# Designing an antibody Fv against the BRCT domain of zebrafish chromodomain-helicase-DNA-binding protein 1-like

Target sequence: GLADFMRGVHVYFYNMAATEKKKLTRYLITYDGDEEDLMSSHVTHIVGEVESPVHKQELQDLLHQYPQALLVKKNWLESCFASQRKVSVSKYVI

Starting Fv, numbered sequentially along each chain: VH: EVQLVESGGGLVQPGGSLRLSCAASGFTEDYYFMHWVRQAPGKGLEWVAGIKDLQGITYYADSVKGRFTISADTSKNTAYLQMNSLRAEDTAVYYCARAKEAGGLKLHYWGQGTLVTVSS VL: DIQMTQSPSSLSASVGDRVTITCRASQDIDDALAWYQQKPGKAPKLLISWSNKRASGVPSRFSGSGSGTDFTLTISSLQPEDFATYYCQQQLKLPLTFGQGTKVEIK

Here is the predicted structure of the unmutated complex.
Amino acid sequence: GLADFMRGVHVYFYNMAATEKKKLTRYLITYDGDEEDLMSSHVTHIVGEVESPVHKQELQDLLHQYPQALLVKKNWLESCFASQRKVSVSKYVI
Amino acid sequence: EVQLVESGGGLVQPGGSLRLSCAASGFTEDYYFMHWVRQAPGKGLEWVAGIKDLQGITYYADSVKGRFTISADTSKNTAYLQMNSLRAEDTAVYYCARAKEAGGLKLHYWGQGTLVTVSS
Amino acid sequence: DIQMTQSPSSLSASVGDRVTITCRASQDIDDALAWYQQKPGKAPKLLISWSNKRASGVPSRFSGSGSGTDFTLTISSLQPEDFATYYCQQQLKLPLTFGQGTKVEIK
């Protein structure tokens, strides 16, 4: 397998600690994915966790405004990197 | 080979109901955002409804809201469009369509279409 | 809703001609525009996304340009197989909306 299995994946990180976001971004870019600093129509995945009712409402609003995006746990990215391939999102969708 | 196959079209009287199916096969990635798009005879394309099946989120065009219901059975890789209270203006070829990858609003894959005729 | 207006509604051209189709959005959609080709009796086929990104397998004679509200699809050297109707579609938000179509006839 070529080291480009994240090609076409555009991630917007939601409410993630700076050190963890930086680490995940480094791997994402390495495998030809992109990190998006701003939420936009180019985002394919919102990566984050729901920690409170406020976060839940904010994420619901984002998903309505940007219906193209899929909300997933960071473990999806970690599994992709460990497996060296783009794994199914089904177990990681929030 | 990726395929989307629609079924369930036919002739129905105004006020009647039909249920369309869209069976997906050959996808190596999860089924994410599926859409129904219709085309009246000799007319352009009109988006009808969409579903993010893994998240259970549905979206409808104003022209069908309250009459049509989109759903999905992820275990069968199939989406459905339940059409109630049909009107003559619902007459169209109905296509199912989806993006090549997660979450997209660009419609890379299309089925062959299924014709719905609403006539007395 | 974002309304999409195409021009012209139809055109006739000879094999080898350069053909240009325009699409205008009722509001700024940045680069979120797709172009589709539809032949009679067939489903639409994606040609261009994100204003200028050709889909896999689409010949290089097809190109797109524009951002904001004004977009163009160009066929640099028209071929007999390019007889079809072409639609633009905004990719920004729901409801997805399409232009009314441009019918290209080979003469």
């Amino acid at each position: 397998g070529l080291a480009d299995f994240m090609r076409g994946v555009h991630v917007y990180f939601y409410n993630m600690a700076a050190t963890e976001k930086k680490k995940l971004t480094r791997y994402l870019i390495t495998y030809d994915g992109d990190e998006e600093d701003l939420m936009s129509s180019h985002v394919t995945h919102i990566v984050g966790e729901v920690e409170s009712p406020v976060h839940k409402q904010e994420l619901q609003d984002l998903l309505h405004q940007y219906p193209q995006a899929l909300l997933v746990k960071k473990n999806w990215l970690e599994s992709c990197f460990a497996s060296q391939r783009k794994v199914s999102v089904s177990k990681y969708v929030i | 080979e990726v395929q989307l196959v629609e079924s369930g079209g036919g002739l129905v009287q105004p006020g009647g109901s039909l249920r369309l199916s869209c069976a997906a096969s050959g996808f190596t990635e999860d089924y994410y955002f599926m859409h129904w798009v219709r085309q009246a005879p000799g007319k352009g394309l009109e988006w009808v409804a969409g579903i993010k099946d893994l998240q259970g989120i549905t979206y409808y065009a104003d022209s069908v809201k309250g009459r049509f219901t989109i759903s999905a059975d992820t275990s069968k890789n199939t989406a459905y469009l339940q059409m109630n209270s049909l009107r003559a203006e619902d007459t169209a070829v109905y296509y199912c369509a989806r993006a090549k990858e997660a979450g997209g609003l660009k419609l890379h894959y299309w089925g062959q279409g299924t014709l719905v005729t609403v006539s007395s | 809703d974002i309304q999409m207006t195409q021009s012209p509604s139809s055109l006739s051209a000879s094999v080898g001609d350069r053909v240009t189709i325009t699409c205008r959005a009722s509001q700024d959609i940045d680069d979120a525009l797709a172009w589709y080709q539809q032949k009679p009796g067939k489903a639409p086929k994606l040609l261009i996304s994100w204003s200028n990104k050709r889909a896999s397998g689409v010949p290089s004679r097809f190109s797109g340009s524009g951002s904001g509200t004004d977009f163009t699809l160009t066929i640099s050297s028209l071929q007999p197989e390019d007889f079809a109707t072409y639609y633009c579609q905004q990719q920004l938000k729901l409801p997805l909306t399409f232009g009314q179509g441009t019918k290209v006839e080979i003469k």

All structures and binding changes here are computed predictions, not laboratory measurements.

## CDR-H2, CDR-H3 and the periphery

Q: The first step makes heavy Leu54→Ala/Leu105→Arg in the starting template. These leucines rest against target Val93 and Gln68, respectively. What is the likely effect?

A: Likely a large loss in binding, with no reliable pose. Shrinking one hydrophobic contact or charging the other could be responsible. The template stays.

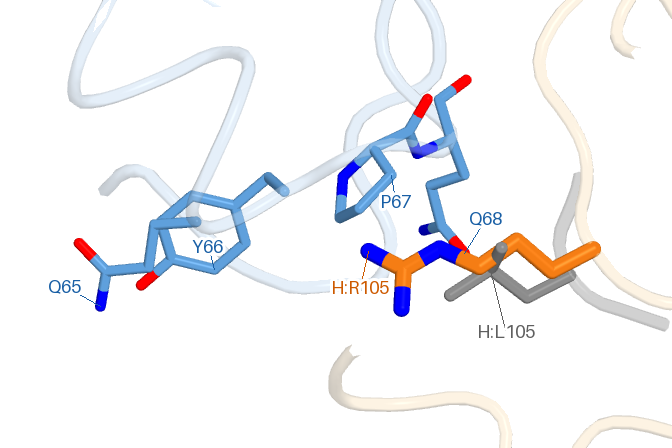
Heavy Leu105→Arg near target Tyr66, Pro67 and Gln68, with the old side chain gray, the new one orange and the target blue. Dashes in these pictures mark polar contacts in a single prediction; the discussion ignores those that don't recur across predictions.

Q: Heavy Lys106→Gly and light Asp30→Ser/Ser51→Ala replace residues with no steady target contact. Do they undermine the template?

A: No, they are predicted to build on it, and all three enter the template. The new residues make no steady contact either, so any benefit is presumably indirect.

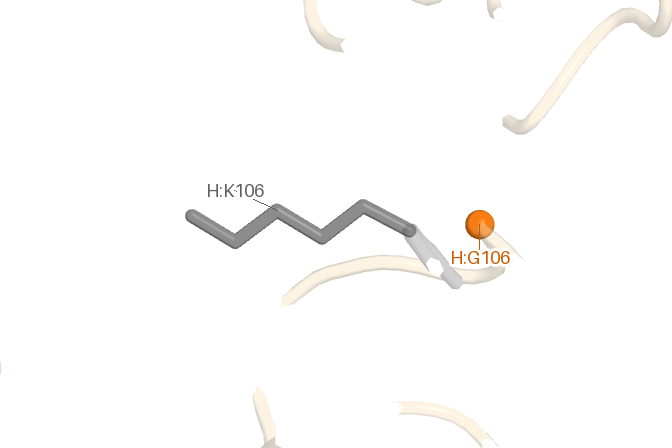
Heavy Lys106→Gly, with no target residue close enough to draw.

Q: Heavy Leu54 touches target Val93, while heavy Tyr59 lies against target Pro67 and hydrogen-bonds to the Leu63 backbone. Does Leu54→Arg/Tyr59→Phe favour binding?

A: The model disfavours it, and the pair is dropped. Arg54 still reaches Val93, and Phe59 meets His64 and Pro67 but lacks the hydrogen-bonding hydroxyl. Heavy Gln55 also trades its packing on target Leu70 and Val93 for a bond to the Ile94 backbone. Either mutation could be at fault.

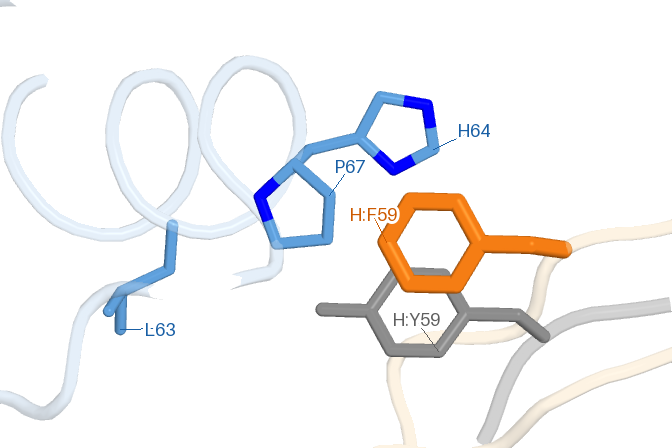
Heavy Tyr59→Phe near target Leu63, His64 and Pro67.

Q: What is the likely effect of heavy Tyr59→Met alone, replacing that same contact with target Leu63 and Pro67?

A: Likely a loss in binding, so Tyr59 stays. Methionine only grazes target His64, and new bonds from heavy Lys52 to the target backbone do not compensate. The site seems to suit a ring bearing a hydroxyl.

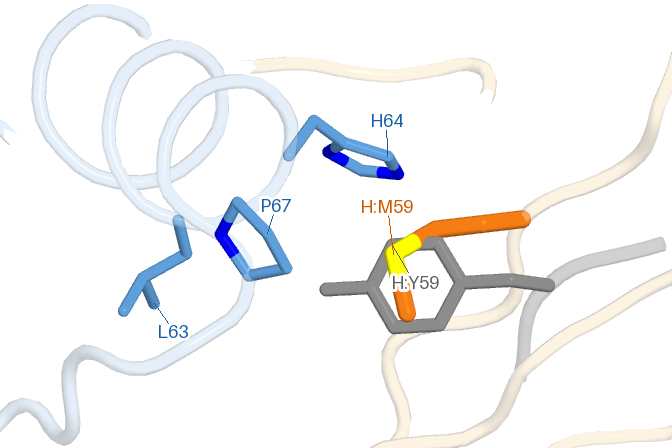
Heavy Tyr59→Met near target Leu63, His64 and Pro67.

## CDR-H1, CDR-L3 and the other loops

Q: Heavy Tyr31 leans on target Leu70, light Asp31 brushes His42, and light Leu94 covers Pro67. Do heavy Tyr31→Val and light Asp31→Arg/Leu94→Met undermine the template?

A: Yes, severely in the prediction, and they are discarded. No credible pose emerges. The charge reversal beside His42 is one suspect, but the three mutations cannot be separated.

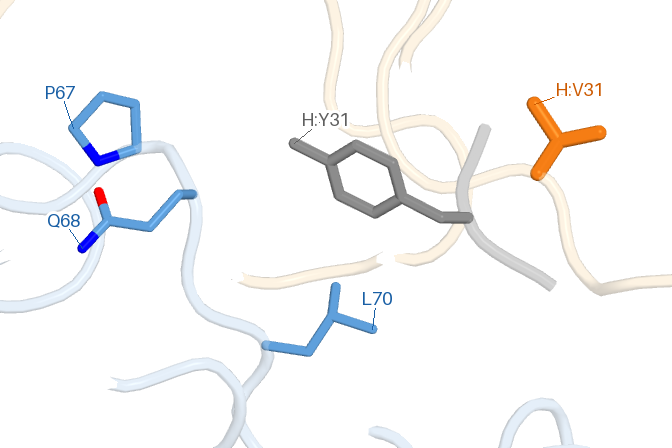
Heavy Tyr31→Val near target Pro67, Gln68 and Leu70.

Q: Heavy Asp30 hydrogen-bonds to target Ser88 and the Val89 backbone, and light Leu94 touches Pro67. Does heavy Asp30→Tyr with light Leu94→Tyr favour binding?

A: The model disfavours it, so neither is kept. Tyr94 still meets Pro67, but Tyr30 finds no steady partner, and heavy Phe33 and Tyr59 slip off Pro67. Losing the carboxylate, a good hydrogen-bond acceptor, plausibly loosens an anchor.

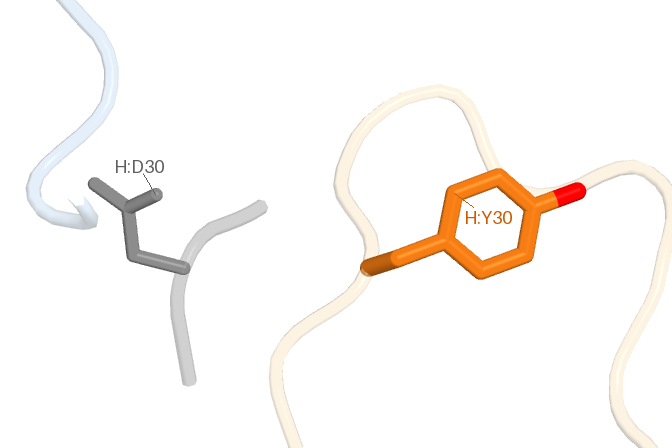
Heavy Asp30→Tyr, with the old binder laid onto the new pose and no target residue close enough to draw.

Q: Heavy Gly103 forms a backbone-to-backbone hydrogen bond with target Gln68, and light Leu94 sits on Pro67. What is the likely effect of heavy Gly103→Arg with light Leu94→Ile?

A: Likely a large loss in binding, and the template stands. The model cannot place this Fv reliably. Arginine may not fit where glycine approaches so closely, though isoleucine could contribute.

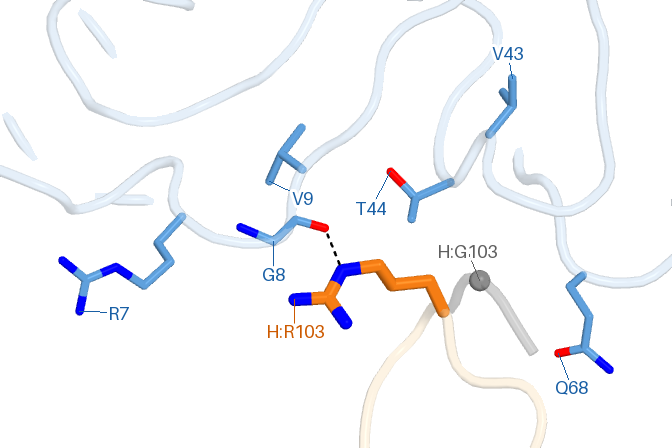
Heavy Gly103→Arg near target Gly8, Val43, Thr44 and Gln68.

Q: Heavy Gln55 lies across target Leu70 and Val93, and heavy Ala102 touches Thr44. Does Gln55→Leu/Ala102→Gly undermine the template?

A: Yes, heavily in the prediction, and the pair is rejected. No dependable pose remains to explain why, although leucine might seem a natural match for those hydrophobic neighbours.

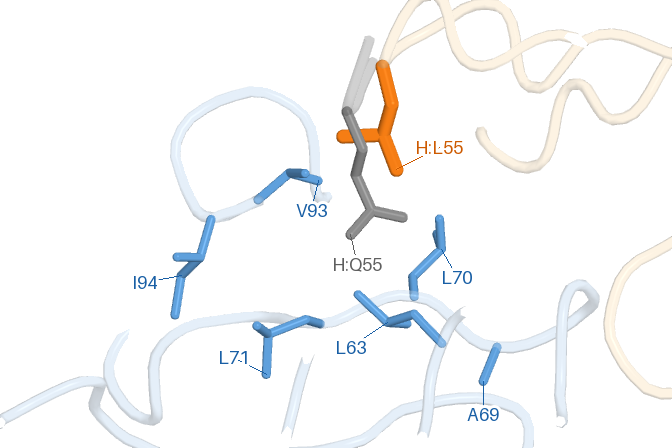
Heavy Gln55→Leu near target Leu63, Leu70, Val93 and Ile94.

Q: Heavy Ile57 touches target Leu63, heavy Gly103 bonds to Gln68, and light Leu94 meets Pro67. Do heavy Ile57→Lys/Gly103→His and light Leu94→Gly favour binding?

A: The model strongly disfavours them and finds no convincing pose, so none is kept. Each is a plausible liability: charge beside a leucine, bulk replacing glycine, and a side chain removed from Pro67.

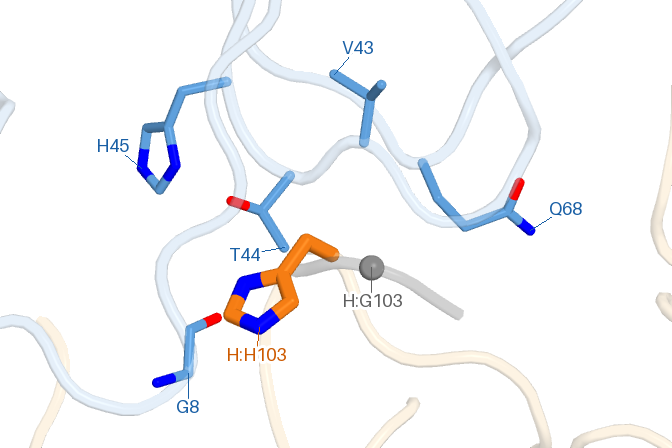
Heavy Gly103→His near target Thr44, His45 and Gln68.

## Around target Gln68, Val93 and Thr44

Q: Heavy Leu105 nestles against target Pro67 and Gln68. What is the likely effect of Leu105→Tyr?

A: Likely a loss in binding, so leucine stays. Tyrosine keeps both contacts and adds a hydrogen bond to the Gln68 backbone, but heavy Gln55 leaves target Leu70. The larger ring may shift the fit.

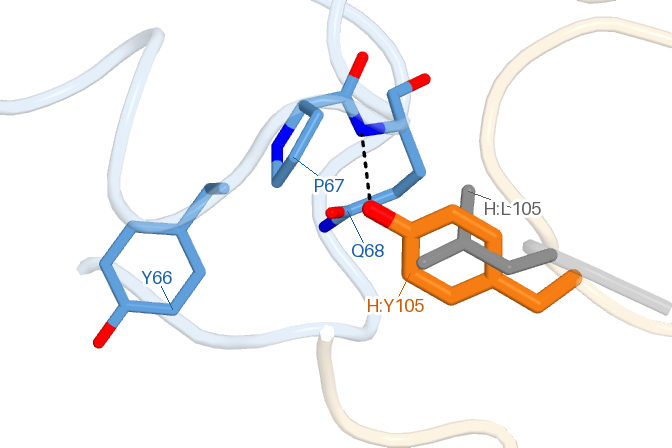
Heavy Leu105→Tyr near target Tyr66, Pro67 and Gln68.

Q: Does heavy Leu54→Phe, changing the residue that covers target Val93, undermine the template?

A: Yes, it is predicted to, and it is dropped. Phenylalanine touches target Ser90 as well as Val93, so the contacts do not explain the loss. Leucine's shape may simply fit better.

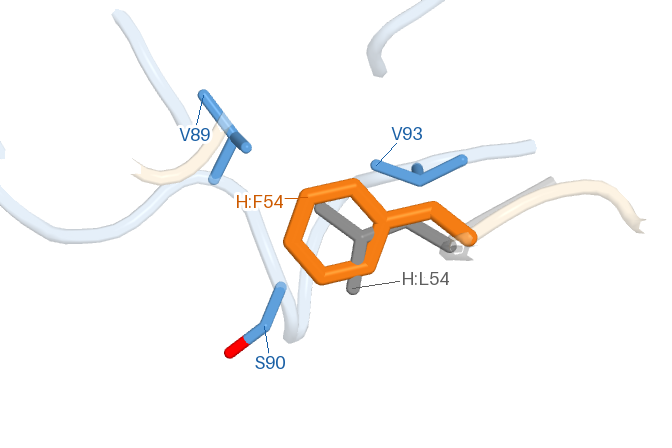
Heavy Leu54→Phe near target Val89, Ser90 and Val93.

Q: Does heavy Ala102→Gly alone, removing the methyl that touches target Thr44, favour binding?

A: The model favours it, and Gly102 joins the template. Glycine scarcely reaches Thr44, and heavy Gly103 loses its bond to Gln68. However, heavy Tyr31 now bonds to the Gln68 backbone, while heavy Glu101 gains a hydrogen bond to target His45 and a salt bridge with Lys86. A more flexible loop may allow this rearrangement. The result also points to Gln55→Leu as the problem in the earlier pairing.

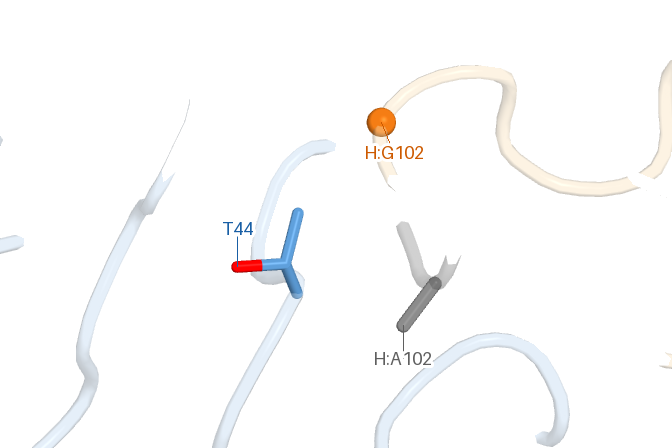
Heavy Ala102→Gly near target Thr44, with the old binder laid onto the new pose.

Q: Neither heavy Gly56 nor light Arg54 steadily touches the target. What is the likely effect of heavy Gly56→Pro with light Arg54→Leu?

A: Likely no real change in binding, and the template stays. Neither replacement engages the target, and a contact gained between heavy Ile57 and target Leu63 brings no evident benefit.

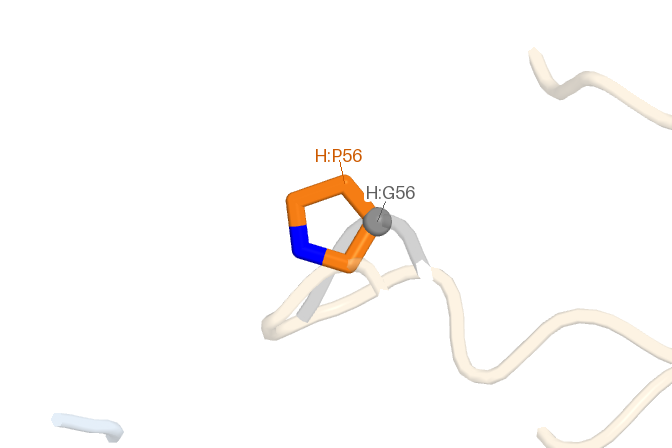
Heavy Gly56→Pro, with no target residue close enough to draw.

## Around target Pro67, Gln68 and Leu70

Q: Heavy Tyr31 bonds to the target Gln68 backbone and touches Leu70, while light Leu94 rests on Pro67. Does heavy Tyr31→Pro with light Leu94→Phe undermine the template?

A: No, the pair is predicted to build on it and is carried forward. Pro31 makes no steady contact, but heavy Tyr32 takes over, bonding to the Gln68 backbone and lying against Gln68 and Leu70. Phe94 keeps the Pro67 contact. Proline may reshape CDR-H1, and aromatic rings often stack well on proline, but neither mutation is tested alone.

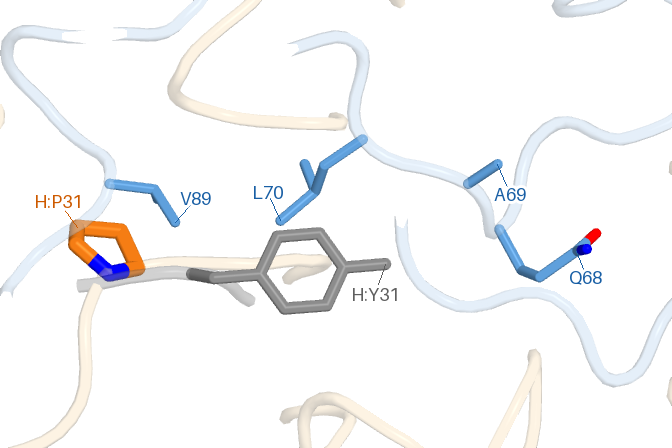
Heavy Tyr31→Pro near target Gln68, Leu70 and Val89.

Q: Heavy Tyr32 now holds target Gln68 and Leu70, and heavy Glu101 engages His45 and Lys86. Does Tyr32→Arg/Glu101→Ile favour binding?

A: The model strongly disfavours it, and the template stands. Arg32 has no steady partner, and Ile101 merely touches target Thr44. Two sets of polar contacts disappear together, along with the ring's packing.

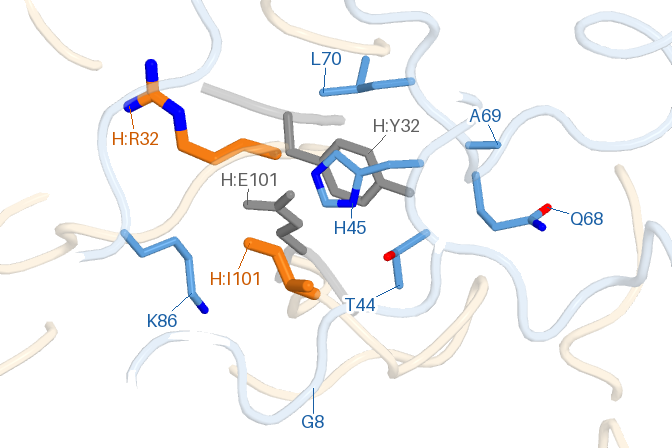
Heavy Tyr32→Arg/Glu101→Ile near target Thr44, His45, Gln68, Leu70 and Lys86.

Q: Heavy Glu101→Ile/Gly106→Ala again replaces the partner of target His45 and Lys86, this time alongside a glycine with no steady contact. What is the likely effect?

A: Likely a gain in binding, and both enter the template. Ile101 settles against target Leu70, while Ala106 makes no steady contact. Hydrophobic packing may outweigh the lost salt bridge, though alanine could help indirectly. This suggests that Tyr32→Arg drove the previous loss.

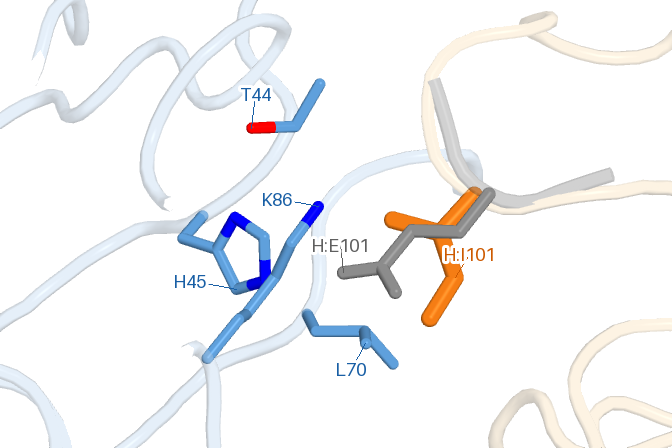
Heavy Glu101→Ile near target Thr44, His45, Leu70 and Lys86.

Q: Heavy Leu105 sits against target Gln68. Does Leu105→Ile undermine the template?

A: Yes, it is predicted to, so leucine remains. Isoleucine also touches Gln68, leaving the loss unexplained by contacts. Branching nearer the backbone may suit this loop less well.

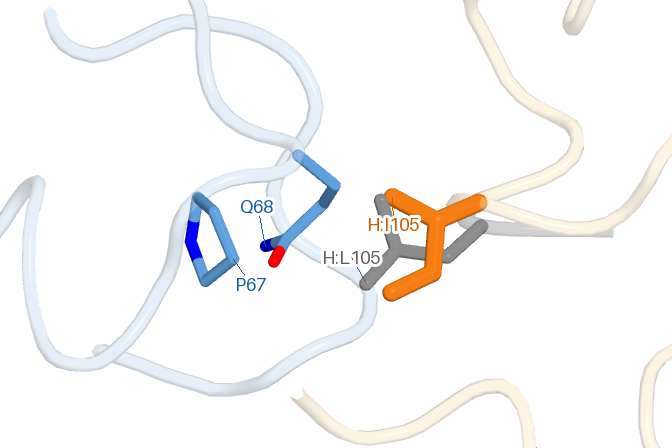
Heavy Leu105→Ile near target Pro67 and Gln68.

## What this target wants

The best design is the template left by Glu101→Ile/Gly106→Ala, with a confidently modelled interface and far better predicted binding than the start. Overall it carries heavy Tyr31→Pro/Glu101→Ile/Ala102→Gly/Lys106→Ala and light Asp30→Ser/Ser51→Ala/Leu94→Phe.

Final sequence: VH: EVQLVESGGGLVQPGGSLRLSCAASGFTEDPYFMHWVRQAPGKGLEWVAGIKDLQGITYYADSVKGRFTISADTSKNTAYLQMNSLRAEDTAVYYCARAKIGGGLALHYWGQGTLVTVSS VL: DIQMTQSPSSLSASVGDRVTITCRASQDISDALAWYQQKPGKAPKLLISWANKRASGVPSRFSGSGSGTDFTLTISSLQPEDFATYYCQQQLKFPLTFGQGTKVEIK

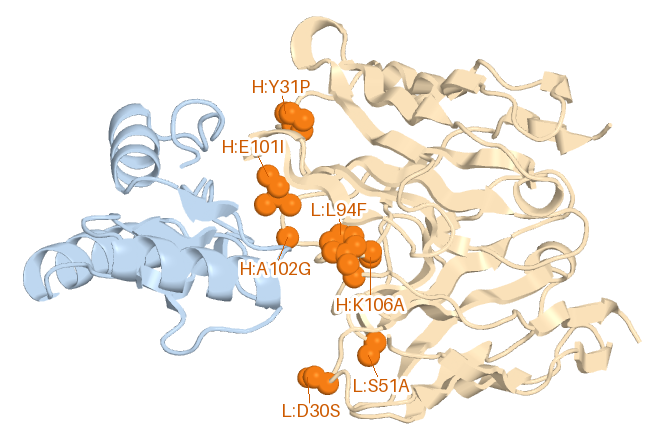
The whole final complex, with the target pale blue, the binder pale orange and side chains that differ from the start as orange spheres.

The predictions favour a binder that surrounds the target's Pro67–Leu70 stretch. Heavy Phe33 and light Phe94 set rings against Pro67, heavy Tyr32 and Lys52 hydrogen-bond to the stretch's backbone, heavy Leu105 meets Gln68, and Tyr32 and heavy Ile101 cover Leu70.

At the edges, they favour heavy Asp30 as an acceptor for target Ser88 and Val89, and heavy Leu54 and Gln55 against Val93. Light Asp31 hydrogen-bonds to target His42, with light Trp50 alongside. Tyrosine is preferred at heavy 59 and glycine at heavy 102.

They argue against methionine at heavy 59, phenylalanine at heavy 54, and tyrosine or isoleucine at heavy 105. On evidence from combined mutations only, they also discourage arginine at heavy 32, leucine at heavy 55 and bulk at heavy 103. Extra contacts alone do not ensure better predicted binding.